# Designing a nanobody against acylphosphatase

Target, acylphosphatase from the PVC group (possibly one domain of it): MEQREIFFSGMVQGVGFRYTTQRIAARYQVTGYVENLPDGRVHLVVEGDPQEIDRFVSEIYQHLGGFIRSADVNRGPATQKFQRFSIRYGGT

Starting nanobody, numbered sequentially along the chain: QWQLVESGGGLVQAGGSLRLSCTASGFTEIIILMGWYRQTAGNEREWVAFINSKGKANYADSVKGRFTISRDNAKNTVYLQMNSLKPEDTAVYYCATLPMRGGEIIRVRRYWGQGTPVTVSS

Modelled complex:
């Protein structure tokens, strides 16, 4: 089980990015969240089997890749703190 | 050795039409997105339209209803049919491709053509 943290830059806010990401996530065995950041980026934290995450990210790019100028990726062990994949709308 | 060959730009009067094409070759990965971006002097490149490998298209609001993107996967060619052109459509139009291997986001990068100028006169 892996965690990937991805910061998407580009025309990524206001285009249905979070909604589309959540809809895609429902078809994969992944947990985590997606949120807009104040700096205009989209922040994705996803946990699952590395190959499942690869398929999930590939489908994100299939639908949203034209909005993405660049992405920063961090990888680590899964925290297993998430029970589902959700949209976060800001602070707690 | 990858290559992107763009064609179809030029000078046209407002209300006119142009058809851009771009053929991709030499990519070893599957090209998951093909599309068109445009740039005016002093500004960042902006997306115009893109189409995924399954044929799903997305359009910028400013061109929706006037432009149509399509692709021929067998030829790795993307087309942009531009109708009802306006002076504000004047820009250099760049073909872009996004090859991707199995979710390998670390190696994902967009590849750009040289650009083709489009001028729409009033």
């Amino acid at each position: 089980m892996e965690q990937r943290e991805i910061f998407f830059s580009g025309m990524v806010q206001g285009v249905g990015f979070r909604y589309t990401t959540q809809r895609i996530a429902a078809r994969y065995q992944v947990t985590g969240y997606v949120e807009n950041l104040p700096d205009g980026r989209v922040h994705l934290v996803v946990e699952g089997d590395p190959q499942e995450i690869d398929r999930f990210v590939s489908e994100i790019y299939q639908h949203l890749g034209g909005f993405i100028r660049s992405a920063d990726v961090n990888r680590g062990p899964a925290t297993q703190k998430f029970q589902r994949f959700s949209i976060r709308y800001g602070g707690t | 050795q990858w290559q992107l060959v763009e064609s179809g730009g030029g000078l046209v009067q407002a209300g006119g039409s142009l058809r851009l094409s771009c053929t991709a070759s030499g990519f070893t990965e599957i090209i998951i997105l093909m599309g068109w971006y445009r740039q005016t002097a002093g500004n960042e490149r902006e997306w115009v339209a893109f189409i995924n490998s399954k044929g799903k298209a997305n359009y910028a609001d400013s061109v929706k209803g006037r432009f149509t993107i399509s692709r021929d996967n067998a030829k790795n060619t993307v087309y942009l049919q531009m109708n009802s052109l306006k002076p504000e459509d004047t820009a250099v139009y760049y073909c872009a491709t996004l090859p991707m291997r199995g979710g390998e986001i670390i190696r994902v990068r967009r590849y750009w053509g040289q650009g083709t100028p489009v001028t729409v006169s009033s």

All structures and changes in binding here come from prediction, not measurement.

## Trial 1

Problem: With the starting nanobody as the template, how does I32T/L98D/G102K fare?

Solution: It comes out far behind in the prediction, with no reliable bound structure. In CDR1, Ile32 originally packs against target Tyr61 and Gln62, while Leu98 in CDR3 grazes target Tyr61 and Gly65. Polar replacements may suit this helix surface poorly, although Lys102 could also contribute.

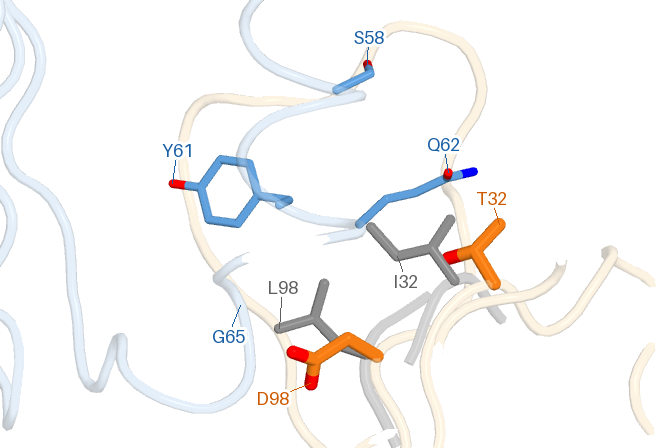
I32T/L98D near target Tyr61, Gln62 and Gly65, with old side chains gray, new ones orange and target residues blue. Dashes in these pictures mark polar contacts in a single prediction; the description keeps to bonds found in a majority of the models.

## Trial 2

Problem: What does M100L/G102E do in CDR3?

Solution: The pair gives a predicted loss. Met100 rests against target Ser58 and Tyr61, but the shorter, branched leucine keeps only Ser58. Glu102 now meets target Arg55, which apparently does not make up for the lost packing on the aromatic ring.

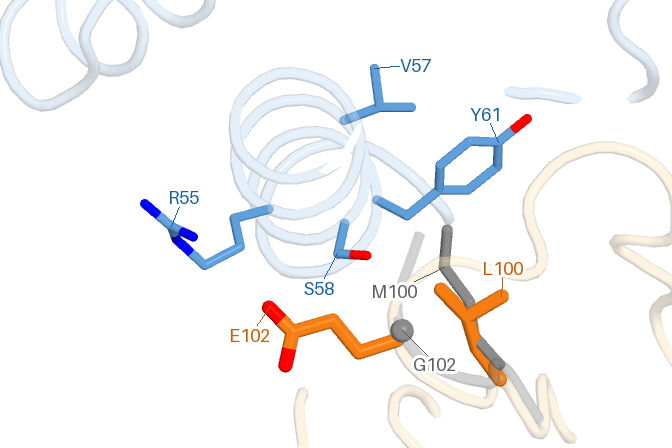
M100L/G102E beside target Arg55, Ser58 and Tyr61.

## Trial 3

Problem: How does F50N/N52P/M100V compare with the template?

Solution: A large predicted loss follows, and the binder's placement becomes uncertain. In the template's CDR2, Phe50 covers target Gly66 and Phe67, and Asn52 hydrogen-bonds to the backbone of target Gln62. Removing both the ring and the hydrogen-bond donor, while shortening residue 100, plausibly weakens several supports at once.

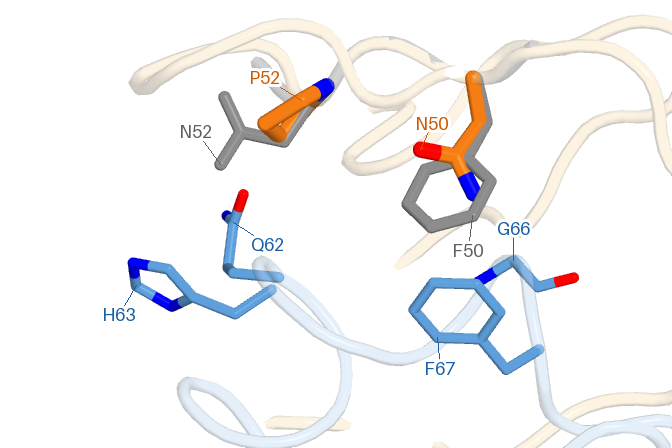
F50N/N52P with target Gln62, Gly66 and Phe67.

## Trial 4

Problem: What follows from L33H/M100T/G103Q?

Solution: This variant falls far behind in the prediction and has no dependable pose. Leu33 normally lies on target Gly65, and the Gly103 backbone hydrogen-bonds to target Ser58. Histidine and threonine make nonpolar contacts more polar, and glutamine may restrict the loop, but these effects cannot be separated.

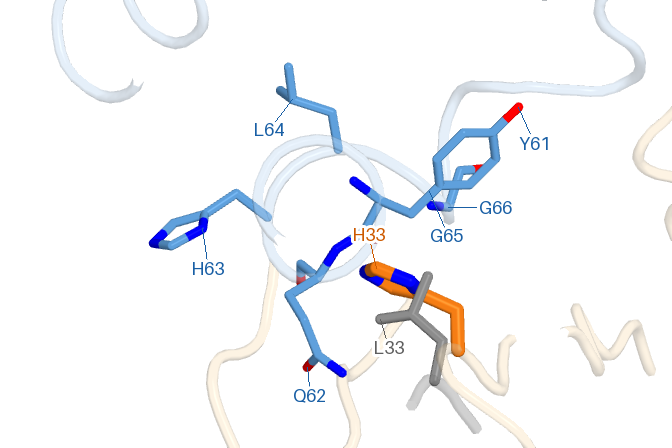
L33H alongside target residues Tyr61 through Gly66.

## Trial 5

Problem: Where does S53P/K56R/E104P land?

Solution: It lands far behind in the prediction, without a trustworthy complex. In the template, Ser53 hydrogen-bonds to target Gln62, Lys56 leans on target His63, and Glu104 has no lasting partner. Proline constrains the backbone, so a loop may change shape, but the contacts do not identify the cause.

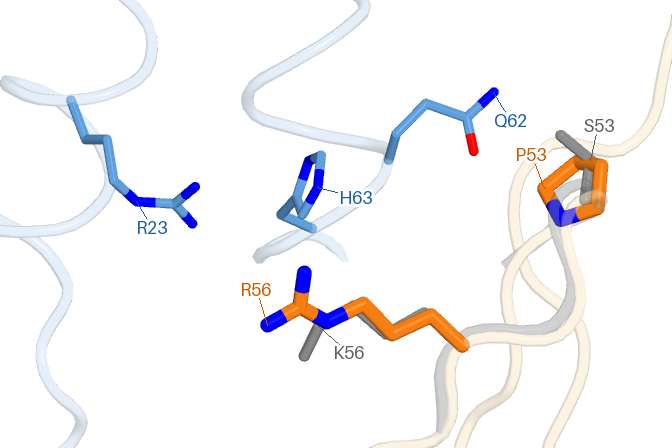
S53P/K56R near target Arg23, Gln62 and His63.

## Trial 6

Problem: What is the effect of M100L/G102I?

Solution: The prediction is about level, so the template stays. Leu100 again loses target Tyr61, while Ile102 settles against target Asp54. Elsewhere, binder Leu98 and Ile106 gain packing on target Gly65 and Val73 respectively, and binder Ile105 leaves target Ile6. These changes may roughly cancel.

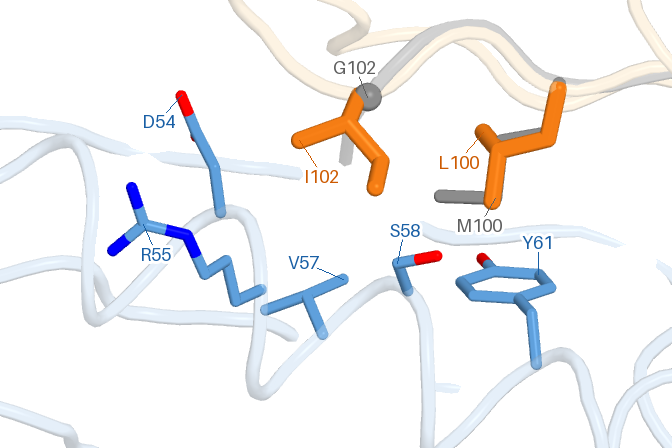
M100L/G102I beside target Asp54, Ser58 and Tyr61.

## Trial 7

Problem: How does the template respond to S53P/K54E/G102E?

Solution: The predicted loss is large, and no clear binding arrangement emerges. Proline removes the hydroxyl that Ser53 offers target Gln62, while Lys54 and Gly102 have little or no contact to lose. The shift toward negative charge could matter, but the contacts leave this unexplained.

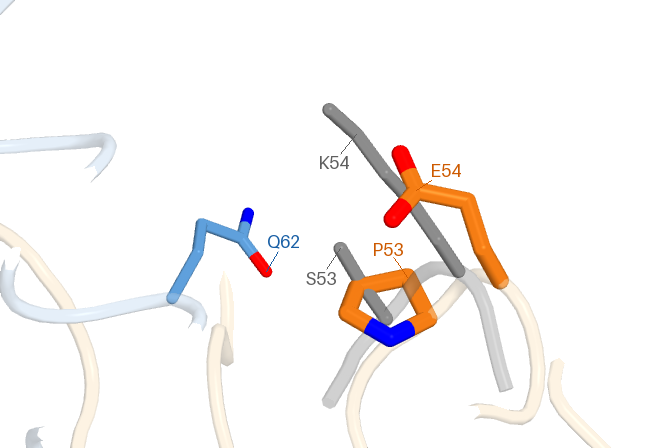
S53P/K54E with target Gln62.

## Trial 8

Problem: What happens with I32V/I105Y?

Solution: The pair comes out far behind in the prediction and cannot be placed reliably. Binder Ile105 sits in a hydrophobic patch formed by target Ile6, Val57, Tyr61 and Val73. Tyrosine may be too bulky there, and Val32 has less surface to offer target Tyr61 than isoleucine does.

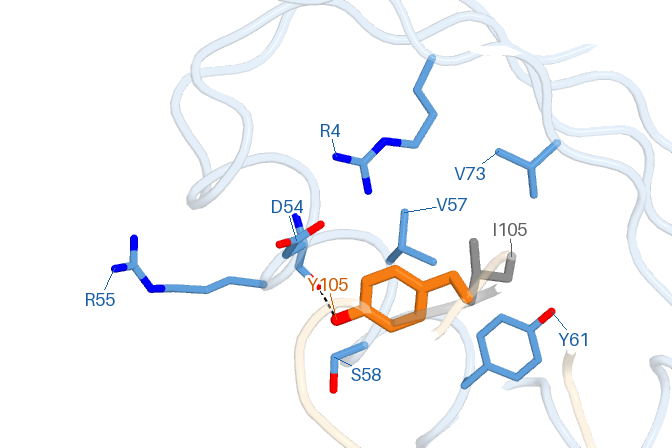
I105Y among target residues including Val57, Tyr61 and Val73.

## Trial 9

Problem: How does I32T/L98S/G102H perform?

Solution: It brings a large predicted loss, with the pose unresolved. As in trial 1, binder positions 32 and 98 turn polar next to target Tyr61. Serine is uncharged, so lost hydrophobic surface is a plausible common cause, though both trials also replace Gly102.

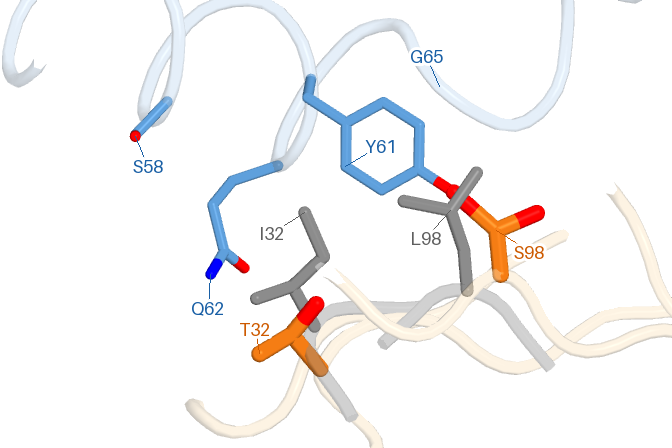
I32T/L98S near target Tyr61, Gln62 and Gly65.

## Trial 10

Problem: What does F50Y/N52K do in CDR2?

Solution: The prediction puts it far behind, with no convincing complex. Tyrosine adds a hydroxyl to the ring that lies on target Gly66 and Phe67. Lysine is longer than asparagine and may miss the backbone of target Gln62. Either could spoil a close fit.

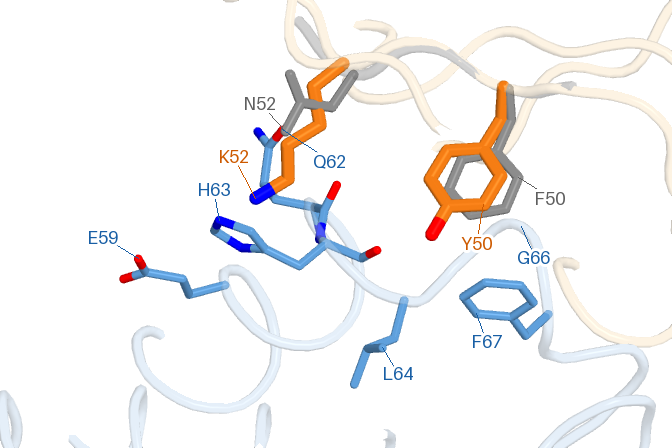
F50Y/N52K beside target Gln62, His63, Gly66 and Phe67.

## Trial 11

Problem: Where does K56R/A57P/M100L stand?

Solution: It comes out behind in the prediction. Arg56 preserves the contact with target His63, Pro57 makes no steady contact, and Leu98 gains packing on target Gly65. Leu100, however, loses target Tyr61 and only brushes Ser58. Methionine's longer reach may matter, since no variant carrying M100L pulls ahead.

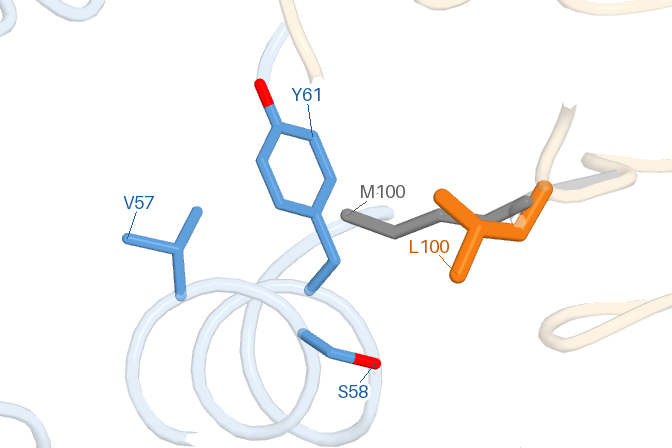
M100L with target Val57, Ser58 and Tyr61.

## Trial 12

Problem: What follows from K56R/R101K/G102E?

Solution: The result is a predicted gain, and this variant becomes the template. Arg56 touches target His63 more lightly than lysine does, and residue 101 still has no steady partner. Glu102 skims target Asp54, Arg55 and Ser58. Attraction to that arginine is possible, but such faint contacts do not explain the gain or single out a substitution.

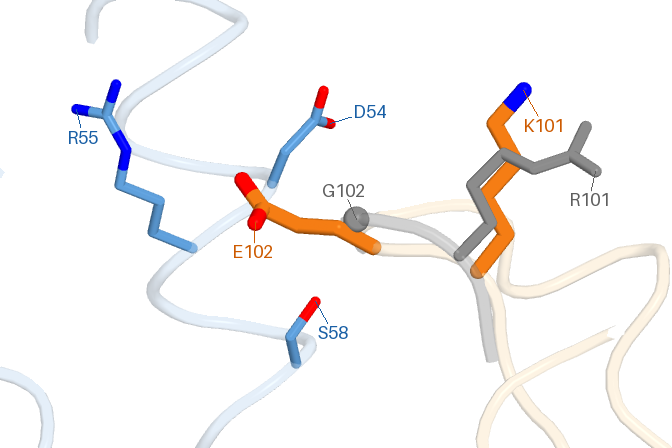
R101K/G102E near target Asp54, Arg55 and Ser58.

## Trial 13

Problem: How does L33T/E102Q/V108I fare on the new template?

Solution: It gives a large predicted loss. New hydrogen bonds appear, including those from Thr33 and the Ile108 backbone to the target backbone at Tyr61 and Ala71 respectively. However, Gln102 has no steady contact, Gly103 loses its bond to target Ser58, and Ile105 leaves target Ile6 and Val57. Added hydrogen bonds apparently need not compensate for contacts lost elsewhere.

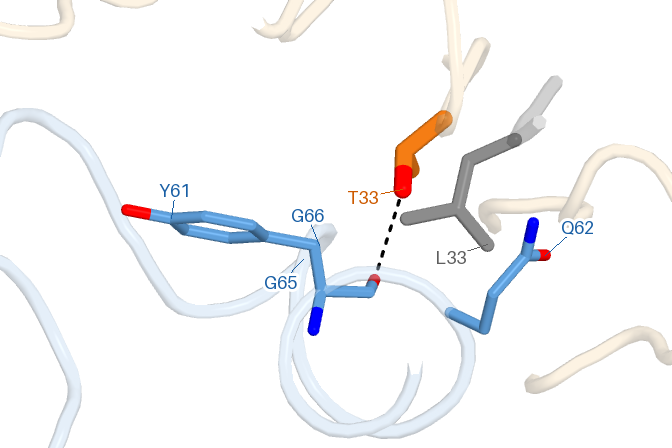
L33T beside target Tyr61, Gln62, Gly65 and Gly66.

## Trial 14

Problem: What is the effect of N52Y/G103A/I105L?

Solution: The variant finishes far behind in the prediction, its position uncertain. Each replaced residue has a job: Asn52 bonds to target Gln62, Gly103 bonds to target Ser58, and Ile105 fills the hydrophobic patch. Added bulk or altered branching could disturb any of them.

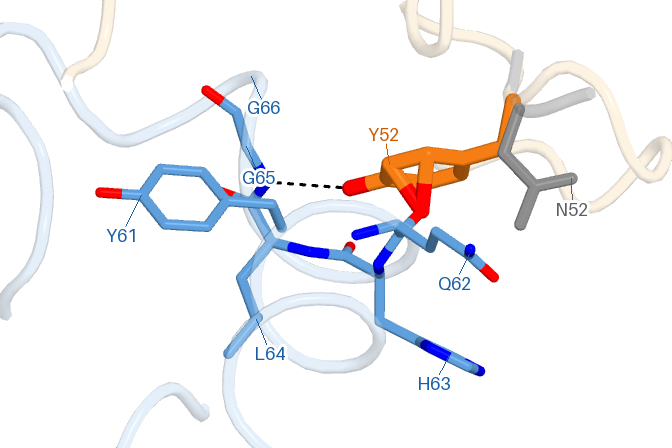
N52Y alongside target residues Tyr61 through Gly66.

## Trial 15

Problem: How does F50W/L98F compare with the template?

Solution: A large predicted loss results, with no settled pose. Both substitutions enlarge side chains facing the target helix, Phe50 at target Gly66 and Leu98 near target Gly65. Glycines allow a very close approach, so extra bulk may hold the binder away.

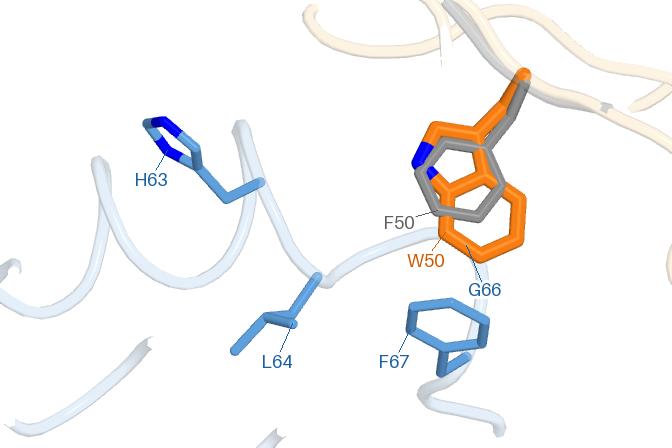
F50W near target His63, Leu64, Gly66 and Phe67.

## Trial 16

Problem: What happens with S53P/P99A?

Solution: The pair comes out far ahead in the prediction and becomes the template. Neither new residue contacts the target steadily, and the Ser53 hydrogen bond to target Gln62 disappears. Instead, the binder shifts: Leu33 moves from target Gly65 to Tyr61, Trp47 moves from target Phe67 to Gly66, Phe50 gains target Gly65, and Ile32 releases target Gln62.

Stiffening CDR2 while freeing CDR3 may let the loops seat differently. S53P also appears in the predicted losses of trials 5 and 7, so its companions seem to matter, and neither substitution can take sole credit.

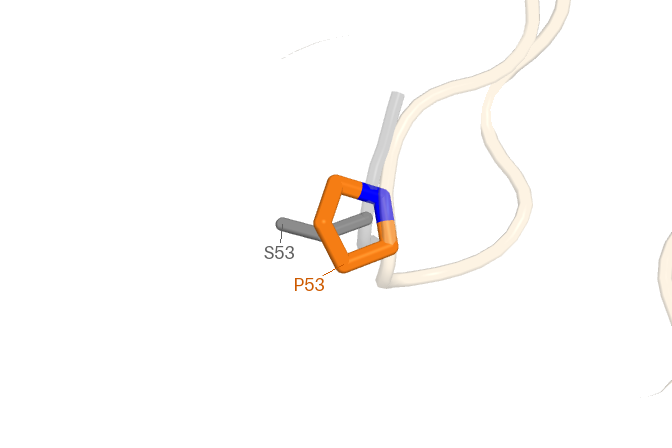
S53P, with no target residue near enough to be drawn.

## Trial 17

Problem: Where does R56K/A99P/E104P land?

Solution: The predicted loss is large, and no reliable complex forms in the model. In this template, Arg56 makes a salt bridge with target Glu59 and packs on target Gln62, a geometry that lysine may not reproduce. Prolines at 99 and 104 could also distort CDR3, although neither position has a steady target contact.

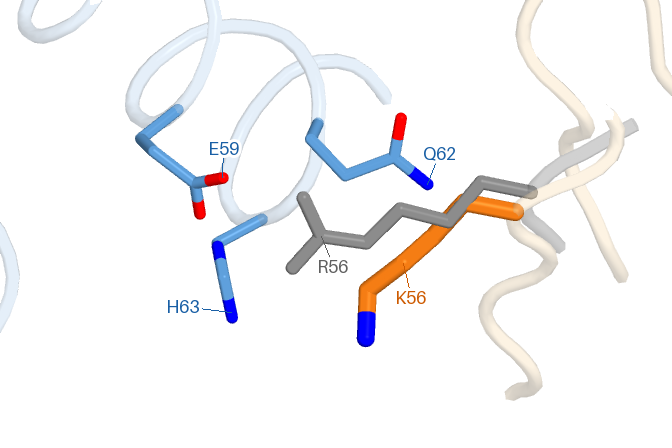
R56K with target Glu59, Gln62 and His63.

## Trial 18

Problem: What does F50D/N58K do?

Solution: It falls far behind in the prediction and lacks a dependable pose, so the template stays. Phe50 covers target Gly65 and Gly66, where aspartate would probably bury an unpaired charge. Lysine also replaces the Asn58 amide that hydrogen-bonds to the backbone of target Gln62.

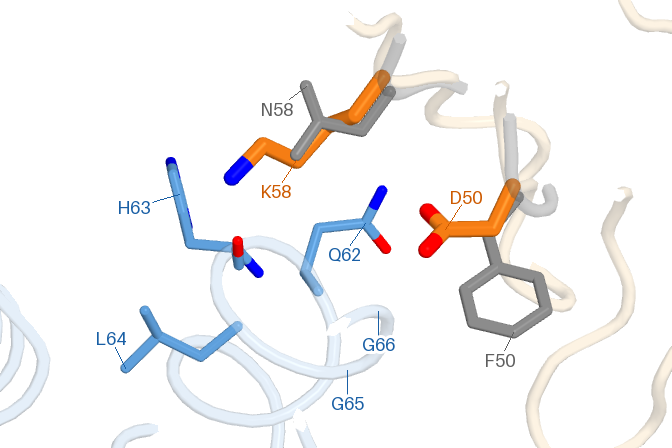
F50D/N58K beside target residues Gln62 through Gly66.

## The final design

The best design is the template from trial 16. It carries S53P/K56R/P99A/R101K/G102E and comes out far ahead of the start in the prediction, with a confidently modelled interface.

Final sequence: QWQLVESGGGLVQAGGSLRLSCTASGFTEIIILMGWYRQTAGNEREWVAFINPKGRANYADSVKGRFTISRDNAKNTVYLQMNSLKPEDTAVYYCATLAMKEGEIIRVRRYWGQGTPVTVSS

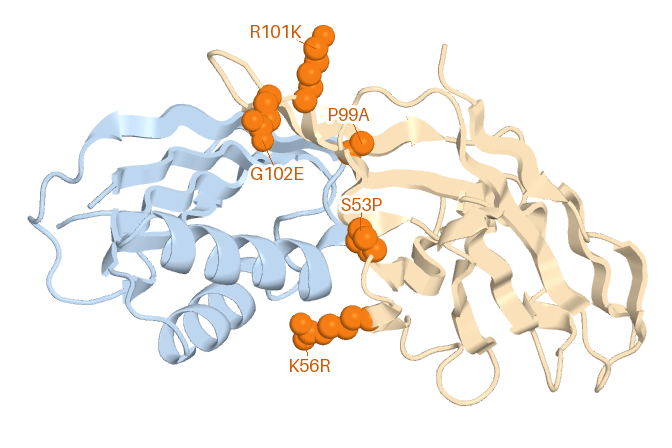
The whole final complex, with the target pale blue, the binder pale orange and side chains that differ from the start as orange spheres.

## What this target wants from a binder

The predictions favor a close, nonpolar fit along the target helix. Aliphatic binder residues Ile32, Leu33, Leu98 and Val108 gather around target Tyr61. Aromatic Tyr37, Trp47 and Phe50 cover target Gly66, with Tyr37 also bonding to its backbone. Beside this core, the amides of binder Asn52 and Asn58 hydrogen-bond to target Gln62, and Arg56 pairs with target Glu59.

The modelled CDR3 runs along a target strand, with binder Ile106, Val108 and Arg110 making backbone hydrogen bonds to target Val73, Ala71 and Arg69 respectively. Binder Arg107 and Arg109 supply positive charge to target Asp72. Away from direct contact, the predictions favor Pro53 together with Ala99, possibly for loop shape.

They disfavor combinations that make binder positions 32, 33, 50 or 98 polar, enlarge Phe50, replace Asn52, Gly103 or Ile105, or put proline at 104. Because every trial changes several residues, these cautions apply more firmly to the combinations than to any single substitution.